The target is a PTS system sorbose subfamily IIB component from Anaerococcus, or possibly one domain of it, and the site poses a problem of mixed chemistry. A helix displays greasy side chains, while the neighboring loops carry charged and polar groups. A binder has to cover the first kind of surface without stranding the second away from water.

Target sequence: MGKVKLCRIDSRLSHGKVVEIWSKELKTETVIIANDEVSRDDFRKKVMDLTIPDDISAYYLKPSEVGVFLKDYEKDVFLIVASAQDLETISKQDIEIPEVNIGIIHMSIGKKSLTEEVAVDEDDLRIFREFLENGSDVYVRLSPYSQRMELKNLFDKN

The starting design, a 64-residue minibinder: QNITKEEVEKELTPIADEYAKKGNLEAVKIVIKGIKLFKEMPDKELLKERLEEFKEYFEEYANN

Predicted starting complex, target first:
């Protein structure tokens, strides 16, 4: 069974050269874009395919399907989701996610800016805390060339 | 309000020409593949909305 090397949260999922750059950093040959809306939109999948490097296999799944997919998949994967809630859904499928990259979370009602590109609410923070408590590395980082902002520092307590 | 497949090609072709002048062959390839994608779509599809989606996605790729 292939392992999730890293899960990136990105409200825009695959855009620019995100897949190319992160797949090279992770040395993965498979990207899973886990999103309900994209999984049922053939046009959007075909558009995203246009920018994915020829040597990368892309799979467009519902978040609920990731566990079943990985049972029969041999290679390690780069996972992209649009929200912390979808990350949580995937983690409940008996999948270890040792590293969580918070790339972009768009501002919406009830969220507060953490960085220029990342806005979070209490539910997002609850999910990230749970990943940290379970031993996952959780950080904000736009690209592999950017500095990391470690989420563990937000949850320091006496 | 919808547009035709011919109108999509007429809108996208100058974009490919612009990036060809810049020497960005990967961007040209993507736009050409996009034109082909639109030609293969069902006639009932709302092409105007899909064209806007494609252009936004392409601009993020070409400029990042």
């Amino acid at each position: 069974m292939g392992k999730v090397k890293l899960c990136r949260i990105d409200s825009r999922l695959s855009h620019g050269k995100v897949v190319e750059i992160w797949s090279k950093e992770l040395k993965t040959e498979t990207v899973i874009i886990a999103n309900d809306e994209v999984s049922r939109d053939d046009f959007r999948k075909k558009v995203m395919d246009l920018t994915i490097p020829d040597d990368i296999s892309a799979y467009y799944l519902k978040p609920s399907e990731v566990g079943v997919f990985l049972k029969d998949y041999e290679k390690d994967v780069f996972l992209i989701v649009a929200s912390a809630q979808d990350l949580e859904t995937i983690s409940k499928q008996d999948i270890e996610i040792p590293e969580v990259n918070i790339g972009i979370i768009h501002m919406s009602i009830g969220k507060k800016s953490l960085t220029e590109e990342v806005a979070v609410d209490e539910d997002d923070l609850r999910i990230f805390r749970e990943f940290l408590e379970n031993g996952s590395d959780v950080y904000v980082r736009l690209s592999p060339y950017s500095q990391r902002m470690e989420l563990k520092n937000l949850f320091d307590k006496n | 309000q919808n547009i035709t497949k011919e109108e999509v090609e007429k809108e996208l072709t100058p974009i490919a020409d612009e990036y060809a002048k810049k020497g960005n062959l990967e961007a040209v390839k993507i736009v050409i593949k996009g034109i082909k994608l639109f030609k293969e779509m069902p006639d009932k599809e709302l092409l105007k909305e899909r064209l806007e989606e494609f252009k936004e996605y392409f601009e993020e790729y070409a400029n990042n």

Every structure and outcome here is computed, so a prediction decides each verdict, with no assay behind it. Each trial modifies the best design so far, called the reference, and is compared with it. Substitutions always refer to the binder.

## Trial 1: I30W and Y57L

Ile30, in the binder's second helix, rests on the target's Leu50. Tyr57, in the third, covers the target's Val47, Met48 and Thr51 and hydrogen-bonds to the threonine. Does the I30W/Y57L variant hold the target more tightly?

Seemingly not; its predicted grip loosens drastically, and no reliable binding arrangement emerges. Tryptophan may be too bulky or leucine too small, but the pair cannot tell us which.

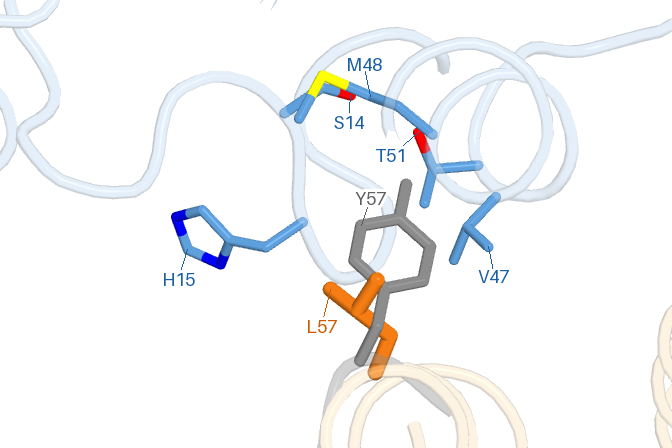
Y57L beside the target's Val47, Met48 and Thr51, with the old side chain gray, the new one orange and target residues blue. Each close-up shows one of several predicted models, with close polar atoms joined by dashes; a bond that most other predictions lack is treated as absent in the text.

## Trial 2: M41L and E53K

The binder's Met41 leans on the target's Phe43 from a loop, and its Glu53 just grazes that ring. Should M41L with E53K count as a gain in binding?

No, it is predicted to lose binding. Leu41 still meets Phe43, and Lys53 finds no lasting partner. The binder's Arg50 loses its salt bridge to the target's Asp41, which may explain the decline.

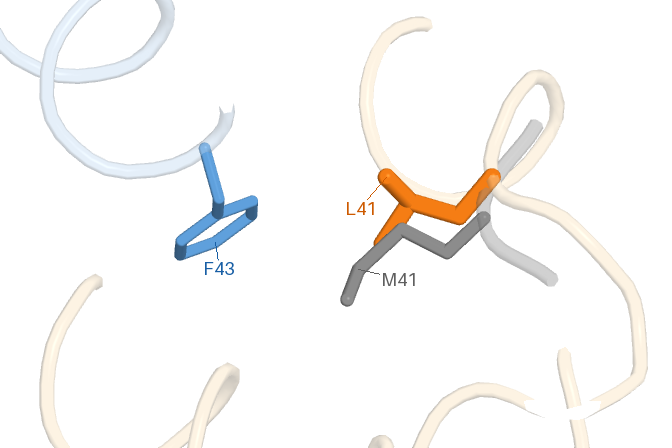
M41L beside the target's Phe43.

## Trial 3: Y57F

Y57F removes only the hydroxyl of Tyr57, whose side chain hydrogen-bonds to the target's Thr51. Is this variant worse at binding than the reference?

No, it is predicted to be about equivalent, and the reference stays. Phenylalanine covers the same Val47, Met48 and Thr51 on the target, suggesting that the ring matters more than the hydrogen bond.

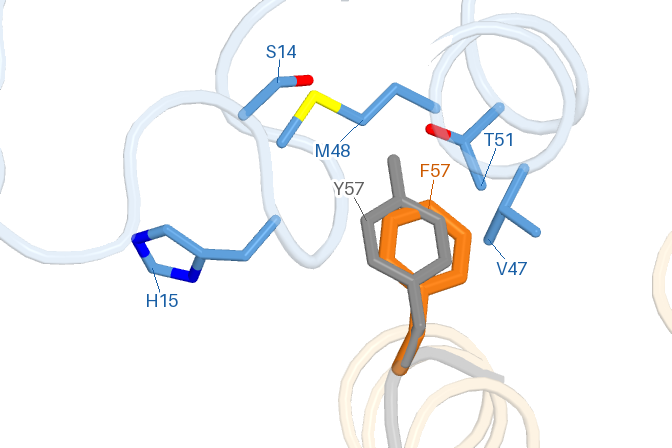
Y57F with the target's Val47, Met48 and Thr51.

## Trial 4: R50M

Arg50, in the binder's third helix, pairs with the target's Asp41 and lies against its Phe43. Is the binder improved by R50M?

It appears not; predicted binding worsens. Methionine keeps the Phe43 contact but has no charge to offer Asp41. A new salt bridge from the binder's Lys33 to the target's Asp54 apparently fails to compensate.

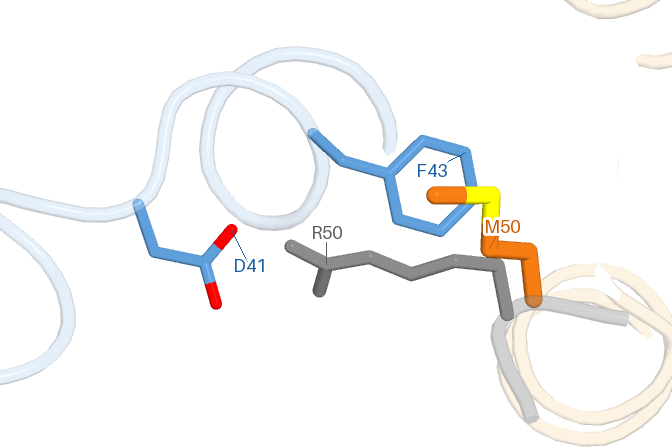
R50M beside the target's Asp41 and Phe43.

## Trial 5: L37A and R50Q

Leu37, in the binder's second helix, sits against the target's Lys46, while Arg50 engages the target's Asp41 and Phe43. Would L37A with R50Q hurt how the binder sticks?

Yes, it is predicted to hurt badly, leaving no dependable placement on the target. Losing nonpolar surface and a charge together may be too much, though their shares are unknown.

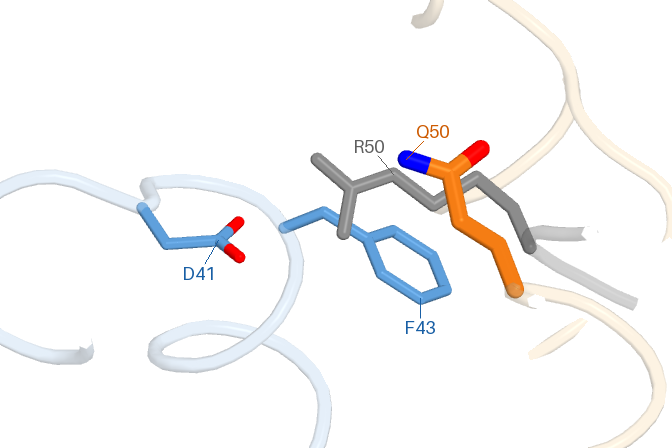
R50Q near the target's Asp41 and Phe43.

## Trial 6: L37M and F38N

The binder's neighboring Leu37 and Phe38 touch the target's Lys46 and Phe43, respectively. Does the L37M/F38N variant grip more tightly?

Seemingly not; predicted binding falls steeply, and the binder's position becomes uncertain. A small polar asparagine is a plausible culprit where two aromatic rings once met, but methionine may contribute too.

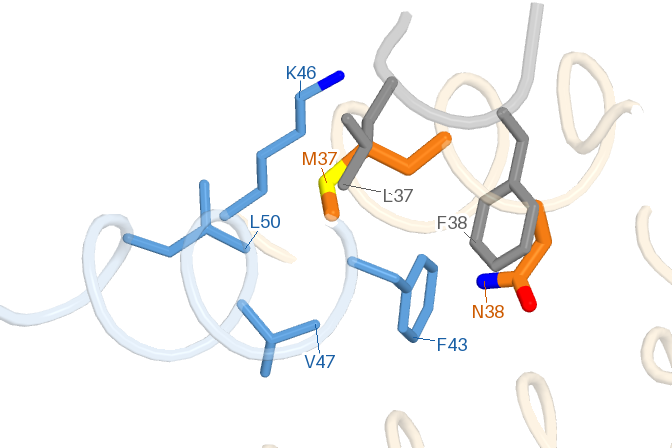
L37M and F38N with the target's Phe43, Lys46, Val47 and Leu50.

## Trial 7: R50Q and E53I

These substitutions replace Arg50, the partner of the target's Asp41 and Phe43, and Glu53, which brushes Phe43. Is this a gain-of-binding variant?

No, the predicted loss is large. Gln50 retains only Phe43, and Ile53 skims the target's Arg12. The binder shifts, pulling its Ile30 off the target's Leu50 and its Tyr57 off Val47 and Met48. The missing salt bridge may have helped hold it in register.

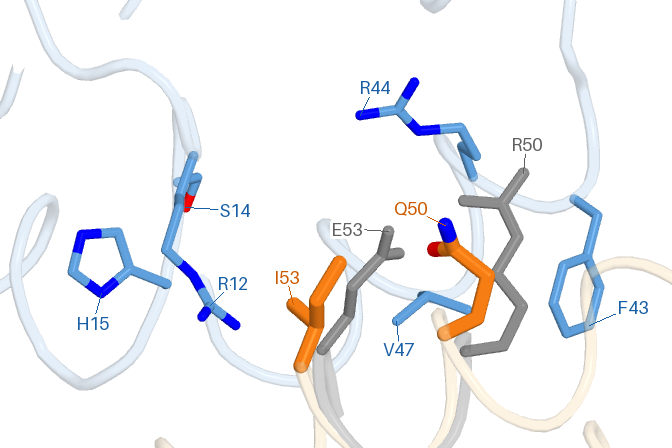
R50Q and E53I, with the old binder laid onto the new pose, near the target's Arg12, Phe43 and Val47.

## Trial 8: K33G

Lys33, in the binder's second helix, lies against the target's Leu50. Does K33G make the binder worse than the reference?

No, it is predicted to be better, and it becomes the reference. Glycine hardly reaches Leu50, but the binder's Leu37 now meets the target's Val47, and Tyr57 hydrogen-bonds to the backbone of the target's Ser14. Glycine usually destabilizes helices, yet here the room it frees may let the surfaces settle together.

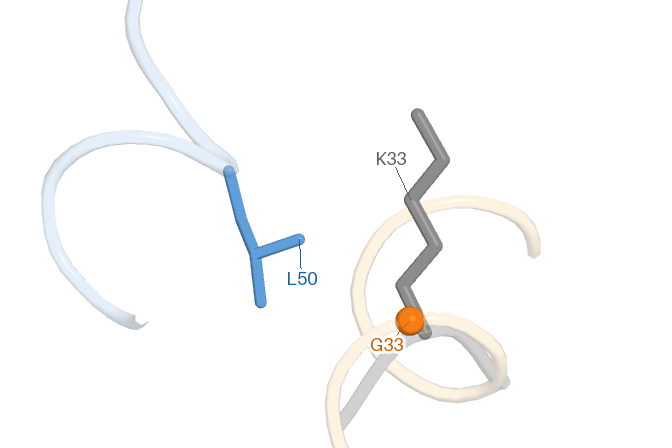
K33G beside the target's Leu50.

## Trial 9: M41V and Y57S

Met41 touches the target's Phe43. Tyr57 now spans the target's Ser14, Val47, Met48 and Thr51, hydrogen-bonding at both ends. Is the binder improved by M41V with Y57S?

It appears not; modelled binding weakens. Val41 keeps Phe43, but Ser57 makes no stable contact. New salt bridges to the target's Lys46 and Arg12 seem a poor exchange for the ring's broad coverage.

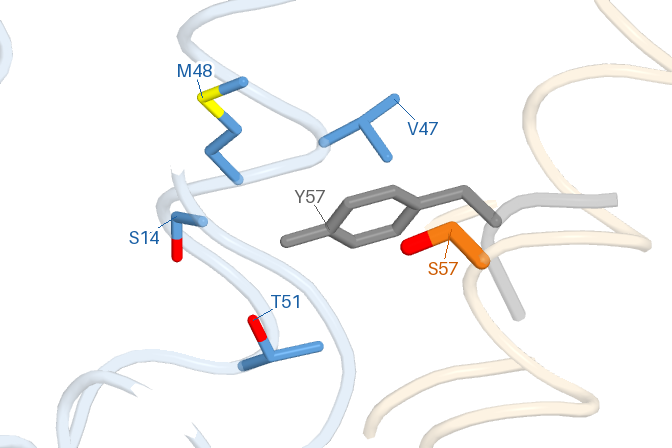
Y57S with the target's Ser14, Val47, Met48 and Thr51.

## Trial 10: Y57F and E60D

Tyr57 makes the same contacts as before, and Glu60, further along the binder's third helix, pairs with the target's Arg12. Would Y57F with E60D hurt binding?

No, it is predicted to help, and both substitutions enter the reference. Phe57 keeps the target's Val47, Met48 and Thr51. Asp60 holds Arg12 and adds hydrogen bonds to the target's His15 and Gly16 backbone. Since Y57F alone was neutral in an earlier background, the shorter acid's fit to this loop is the likelier cause.

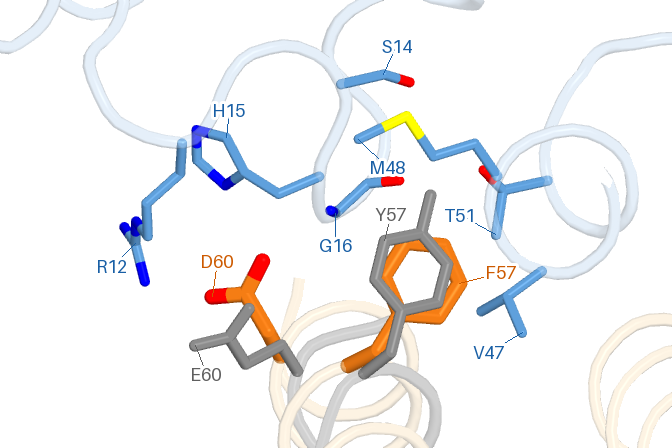
Y57F and E60D with the target's Arg12, His15, Gly16, Val47, Met48 and Thr51.

## Trial 11: L25M and N64S

The binder's Leu25 has no regular contact with the target, and its terminal Asn64 grazes the target's Lys17. Does the L25M/N64S variant hold on more tightly?

Seemingly yes; predicted binding improves, and both are carried forward. Met25 stays off the interface, Ser64 brushes the target's Gly16 and Lys17, and Asp60 now nestles against the target's His15. These small differences do not clearly explain the gain.

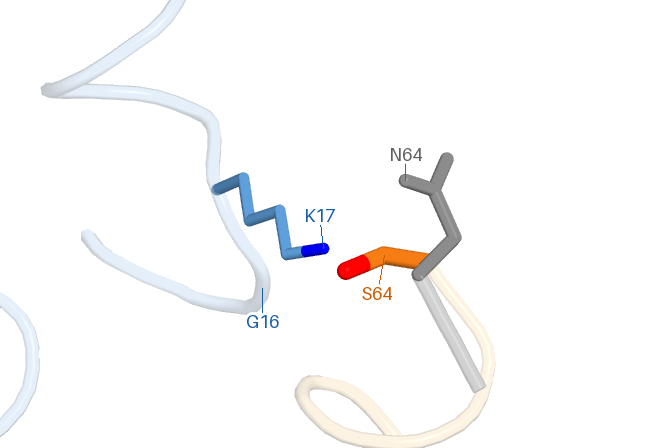
N64S near the target's Gly16 and Lys17.

## Trial 12: Y61S and S64I

The binder's Tyr61 covers the target's Gly16, Lys17 and Thr51, with Ser64 at the fringe of the same loop. Should Y61S with S64I be considered a gain?

No, it loses predicted binding. Ser61 hydrogen-bonds to the Gly16 backbone, Ile64 only skims the loop, and Asp60 loses its hydrogen bonds to the target's His15 and Gly16. The ring may have both covered the loop and steadied its neighbor.

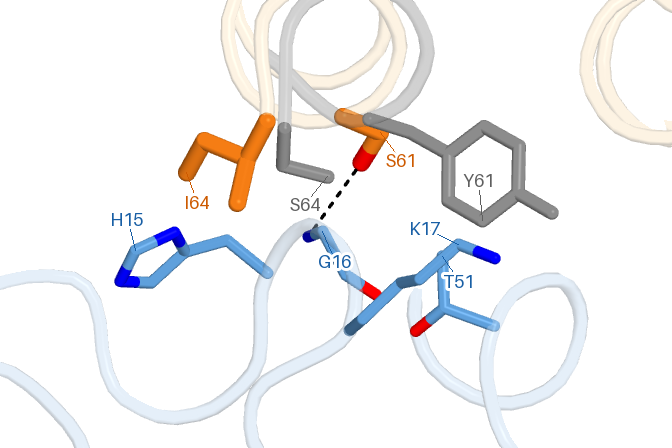
Y61S and S64I with the target's His15, Gly16, Lys17 and Thr51.

## Trial 13: M41E and R50Y

Met41 and Arg50 both touch the target's Phe43, and the arginine also pairs with its Asp41. Is the M41E/R50Y variant worse than the reference?

Yes, it is predicted to be much worse. Both new residues reach Phe43, and Tyr50 hydrogen-bonds to Asp41. However, a salt bridge the reference has acquired, from its Lys29 to the target's Asp54, disappears. Adding a negative charge while removing a positive one may suit this acidic neighborhood poorly.

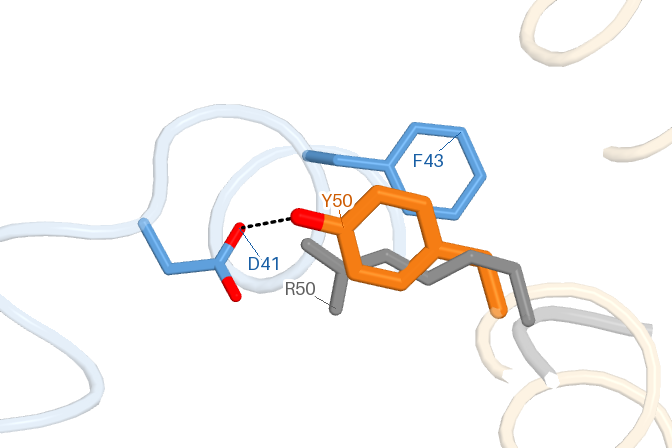
R50Y beside the target's Asp41 and Phe43.

## Trial 14: A27T and R50Y

The binder's Ala27 makes no steady contact, while Arg50 holds the target's Asp41 and Phe43. Is the binder improved by A27T with R50Y?

It appears not; predicted binding hardly changes, so neither is kept. Thr27 stays off the target, while Tyr50 touches Phe43 and hydrogen-bonds to Asp41. The Lys29 bridge is lost, but the binder's Glu53 gains one to the target's Arg44, perhaps balancing the account.

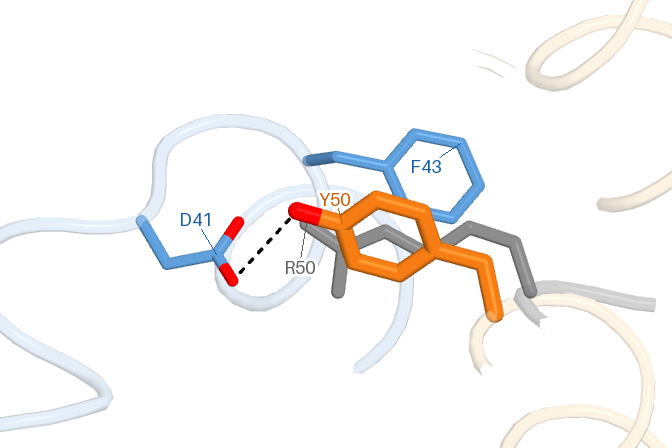
R50Y with the target's Asp41 and Phe43.

## Trial 15: V31I and R50Y

Val31, in the binder's second helix, has no consistent target contact, and Arg50 again starts on the target's Asp41 and Phe43. Would V31I with R50Y hurt binding?

Yes, it is predicted to hurt greatly. Ile31 remains off the interface, and Tyr50 meets Phe43 but misses Asp41. The Lys29 bridge goes, and Asp60 loosens its hold on the target's His15 and Gly16. Tyrosine's tolerability evidently depends on its companion substitution, for reasons the contacts leave unclear.

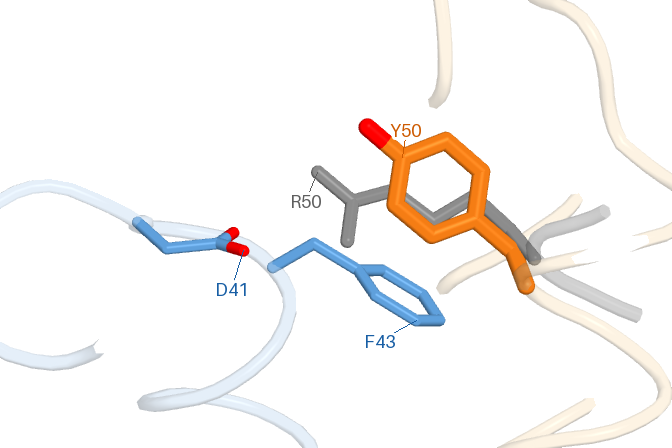
R50Y near the target's Asp41 and Phe43.

## Trial 16: G33Y and L37F

The binder's Gly33 scarcely touches the target's Leu50, while Leu37 now fits against the target's Lys46, Val47 and Leu50. Does the G33Y/L37F variant grip more tightly?

Seemingly not; its predicted hold is far weaker. Tyr33 reaches Leu50 and Phe37 keeps all of leucine's partners, but Lys29 parts from the target's Asp54. Two added rings may wedge the helices apart, consistent with the earlier benefit of glycine.

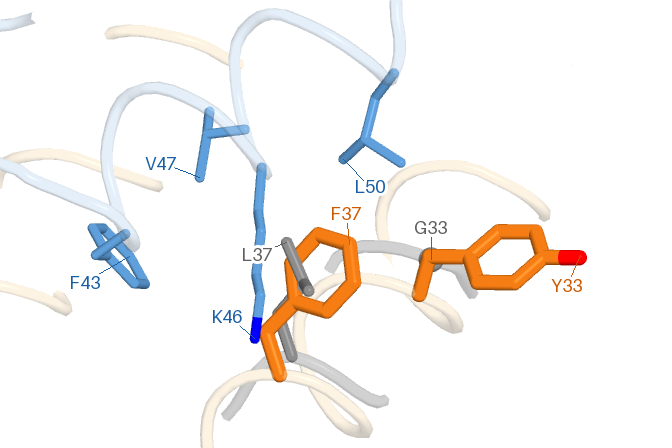
G33Y and L37F with the target's Phe43, Lys46, Val47 and Leu50.

## Trial 17: R50N and F54Y

Arg50 engages the target's Asp41 and Phe43, and one turn away the binder's Phe54 rests on the target's Val47. Is R50N with F54Y a gain-of-binding variant?

No, predicted binding drops sharply. Asn50 keeps only Phe43. Tyr54 touches the target's Val47 and Leu50, while the binder's Leu37 loses Leu50. The broken salt bridge is a likely contributor, and a hydroxyl among greasy residues may add to the cost.

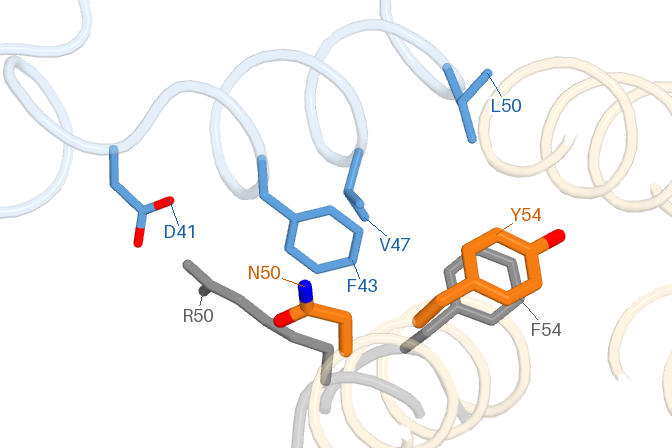
R50N and F54Y with the target's Asp41, Phe43, Val47 and Leu50.

## Trial 18: K29A and Y61E

The binder's Lys29 pairs with the target's Asp54, and Tyr61 lies over the target's Gly16, Lys17 and Thr51. Is the K29A/Y61E variant worse than the reference?

Yes, far worse in the prediction. Ala29 has no partner, while Glu61 finds the target's Arg12, His15 and Gly16 backbone. The binder's Ile30 and Leu37 leave the target's Leu50, and Phe57 leaves Met48. The new polar links seem to come at the expense of hydrophobic packing.

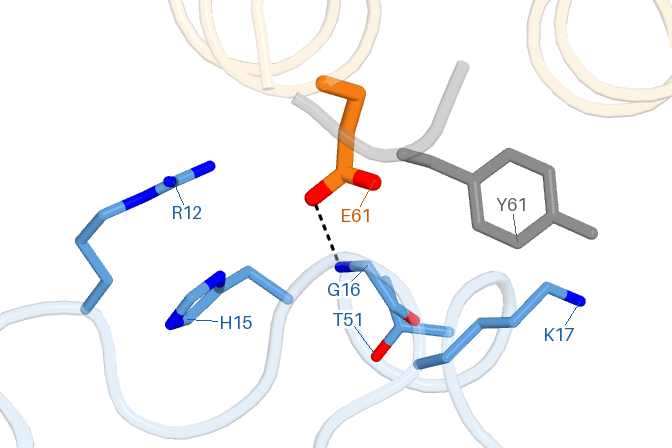
Y61E with the target's Arg12, His15, Gly16, Lys17 and Thr51.

## Trial 19: R50I

R50I replaces the arginine that meets the target's Asp41 and Phe43, changing nothing else. Is the binder improved?

It appears not; predicted binding is much worse. Isoleucine touches Phe43 but cannot pair with Asp41. Together with R50M, this suggests that nonpolar contact alone is insufficient here.

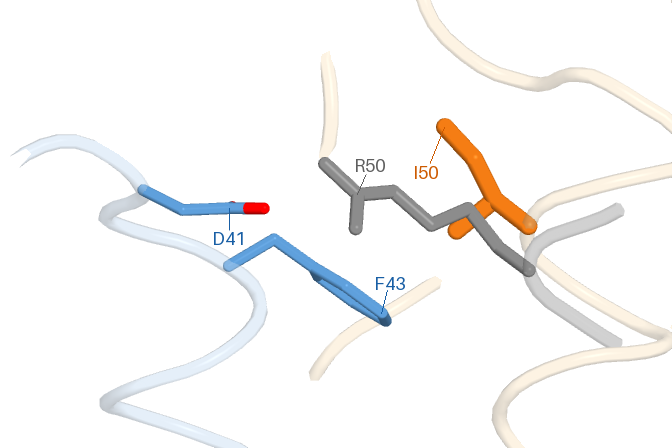
R50I beside the target's Asp41 and Phe43.

## The resulting design

The best design is the reference from trial 11, carrying L25M, K33G, Y57F, E60D and N64S. It is predicted to bind far better than the start, with a confidently modelled interface.

Its sequence: QNITKEEVEKELTPIADEYAKKGNMEAVKIVIGGIKLFKEMPDKELLKERLEEFKEFFEDYANS

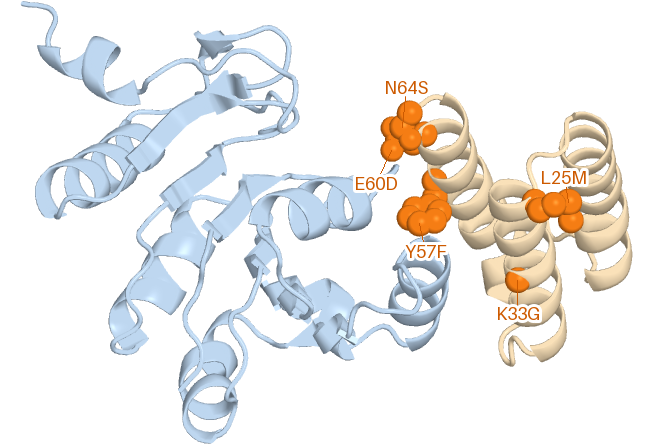
The final complex, with the target pale blue, the binder pale orange and side chains that differ from the start as orange spheres.

## What this target wants

The predictions favor a closely fitted hydrophobic center. The binder's Ile30, Leu37 and Phe54 cover the target's helix around Val47 and Leu50, while Phe38 and Met41 meet the target's Phe43. Aromatic rings are favored at binder positions 57 and 61, with the hydroxyl dispensable at 57, and glycine is the best option seen at 33.

Around that center, the predictions favor well-placed charges: Arg50 for the target's Asp41, Lys29 for its Asp54, and a short acid, Asp60, for its Arg12, His15 and Gly16. The evidence is firmest for Arg50, where single substitutions isolate the effect; most other preferences are inferred from pairs.

The predictions discourage a purely nonpolar residue at binder position 50, bulky rings at 33 and 37 together, and trading the aromatics at 38, 57 or 61 for smaller polar side chains, even when new hydrogen bonds or salt bridges appear in return.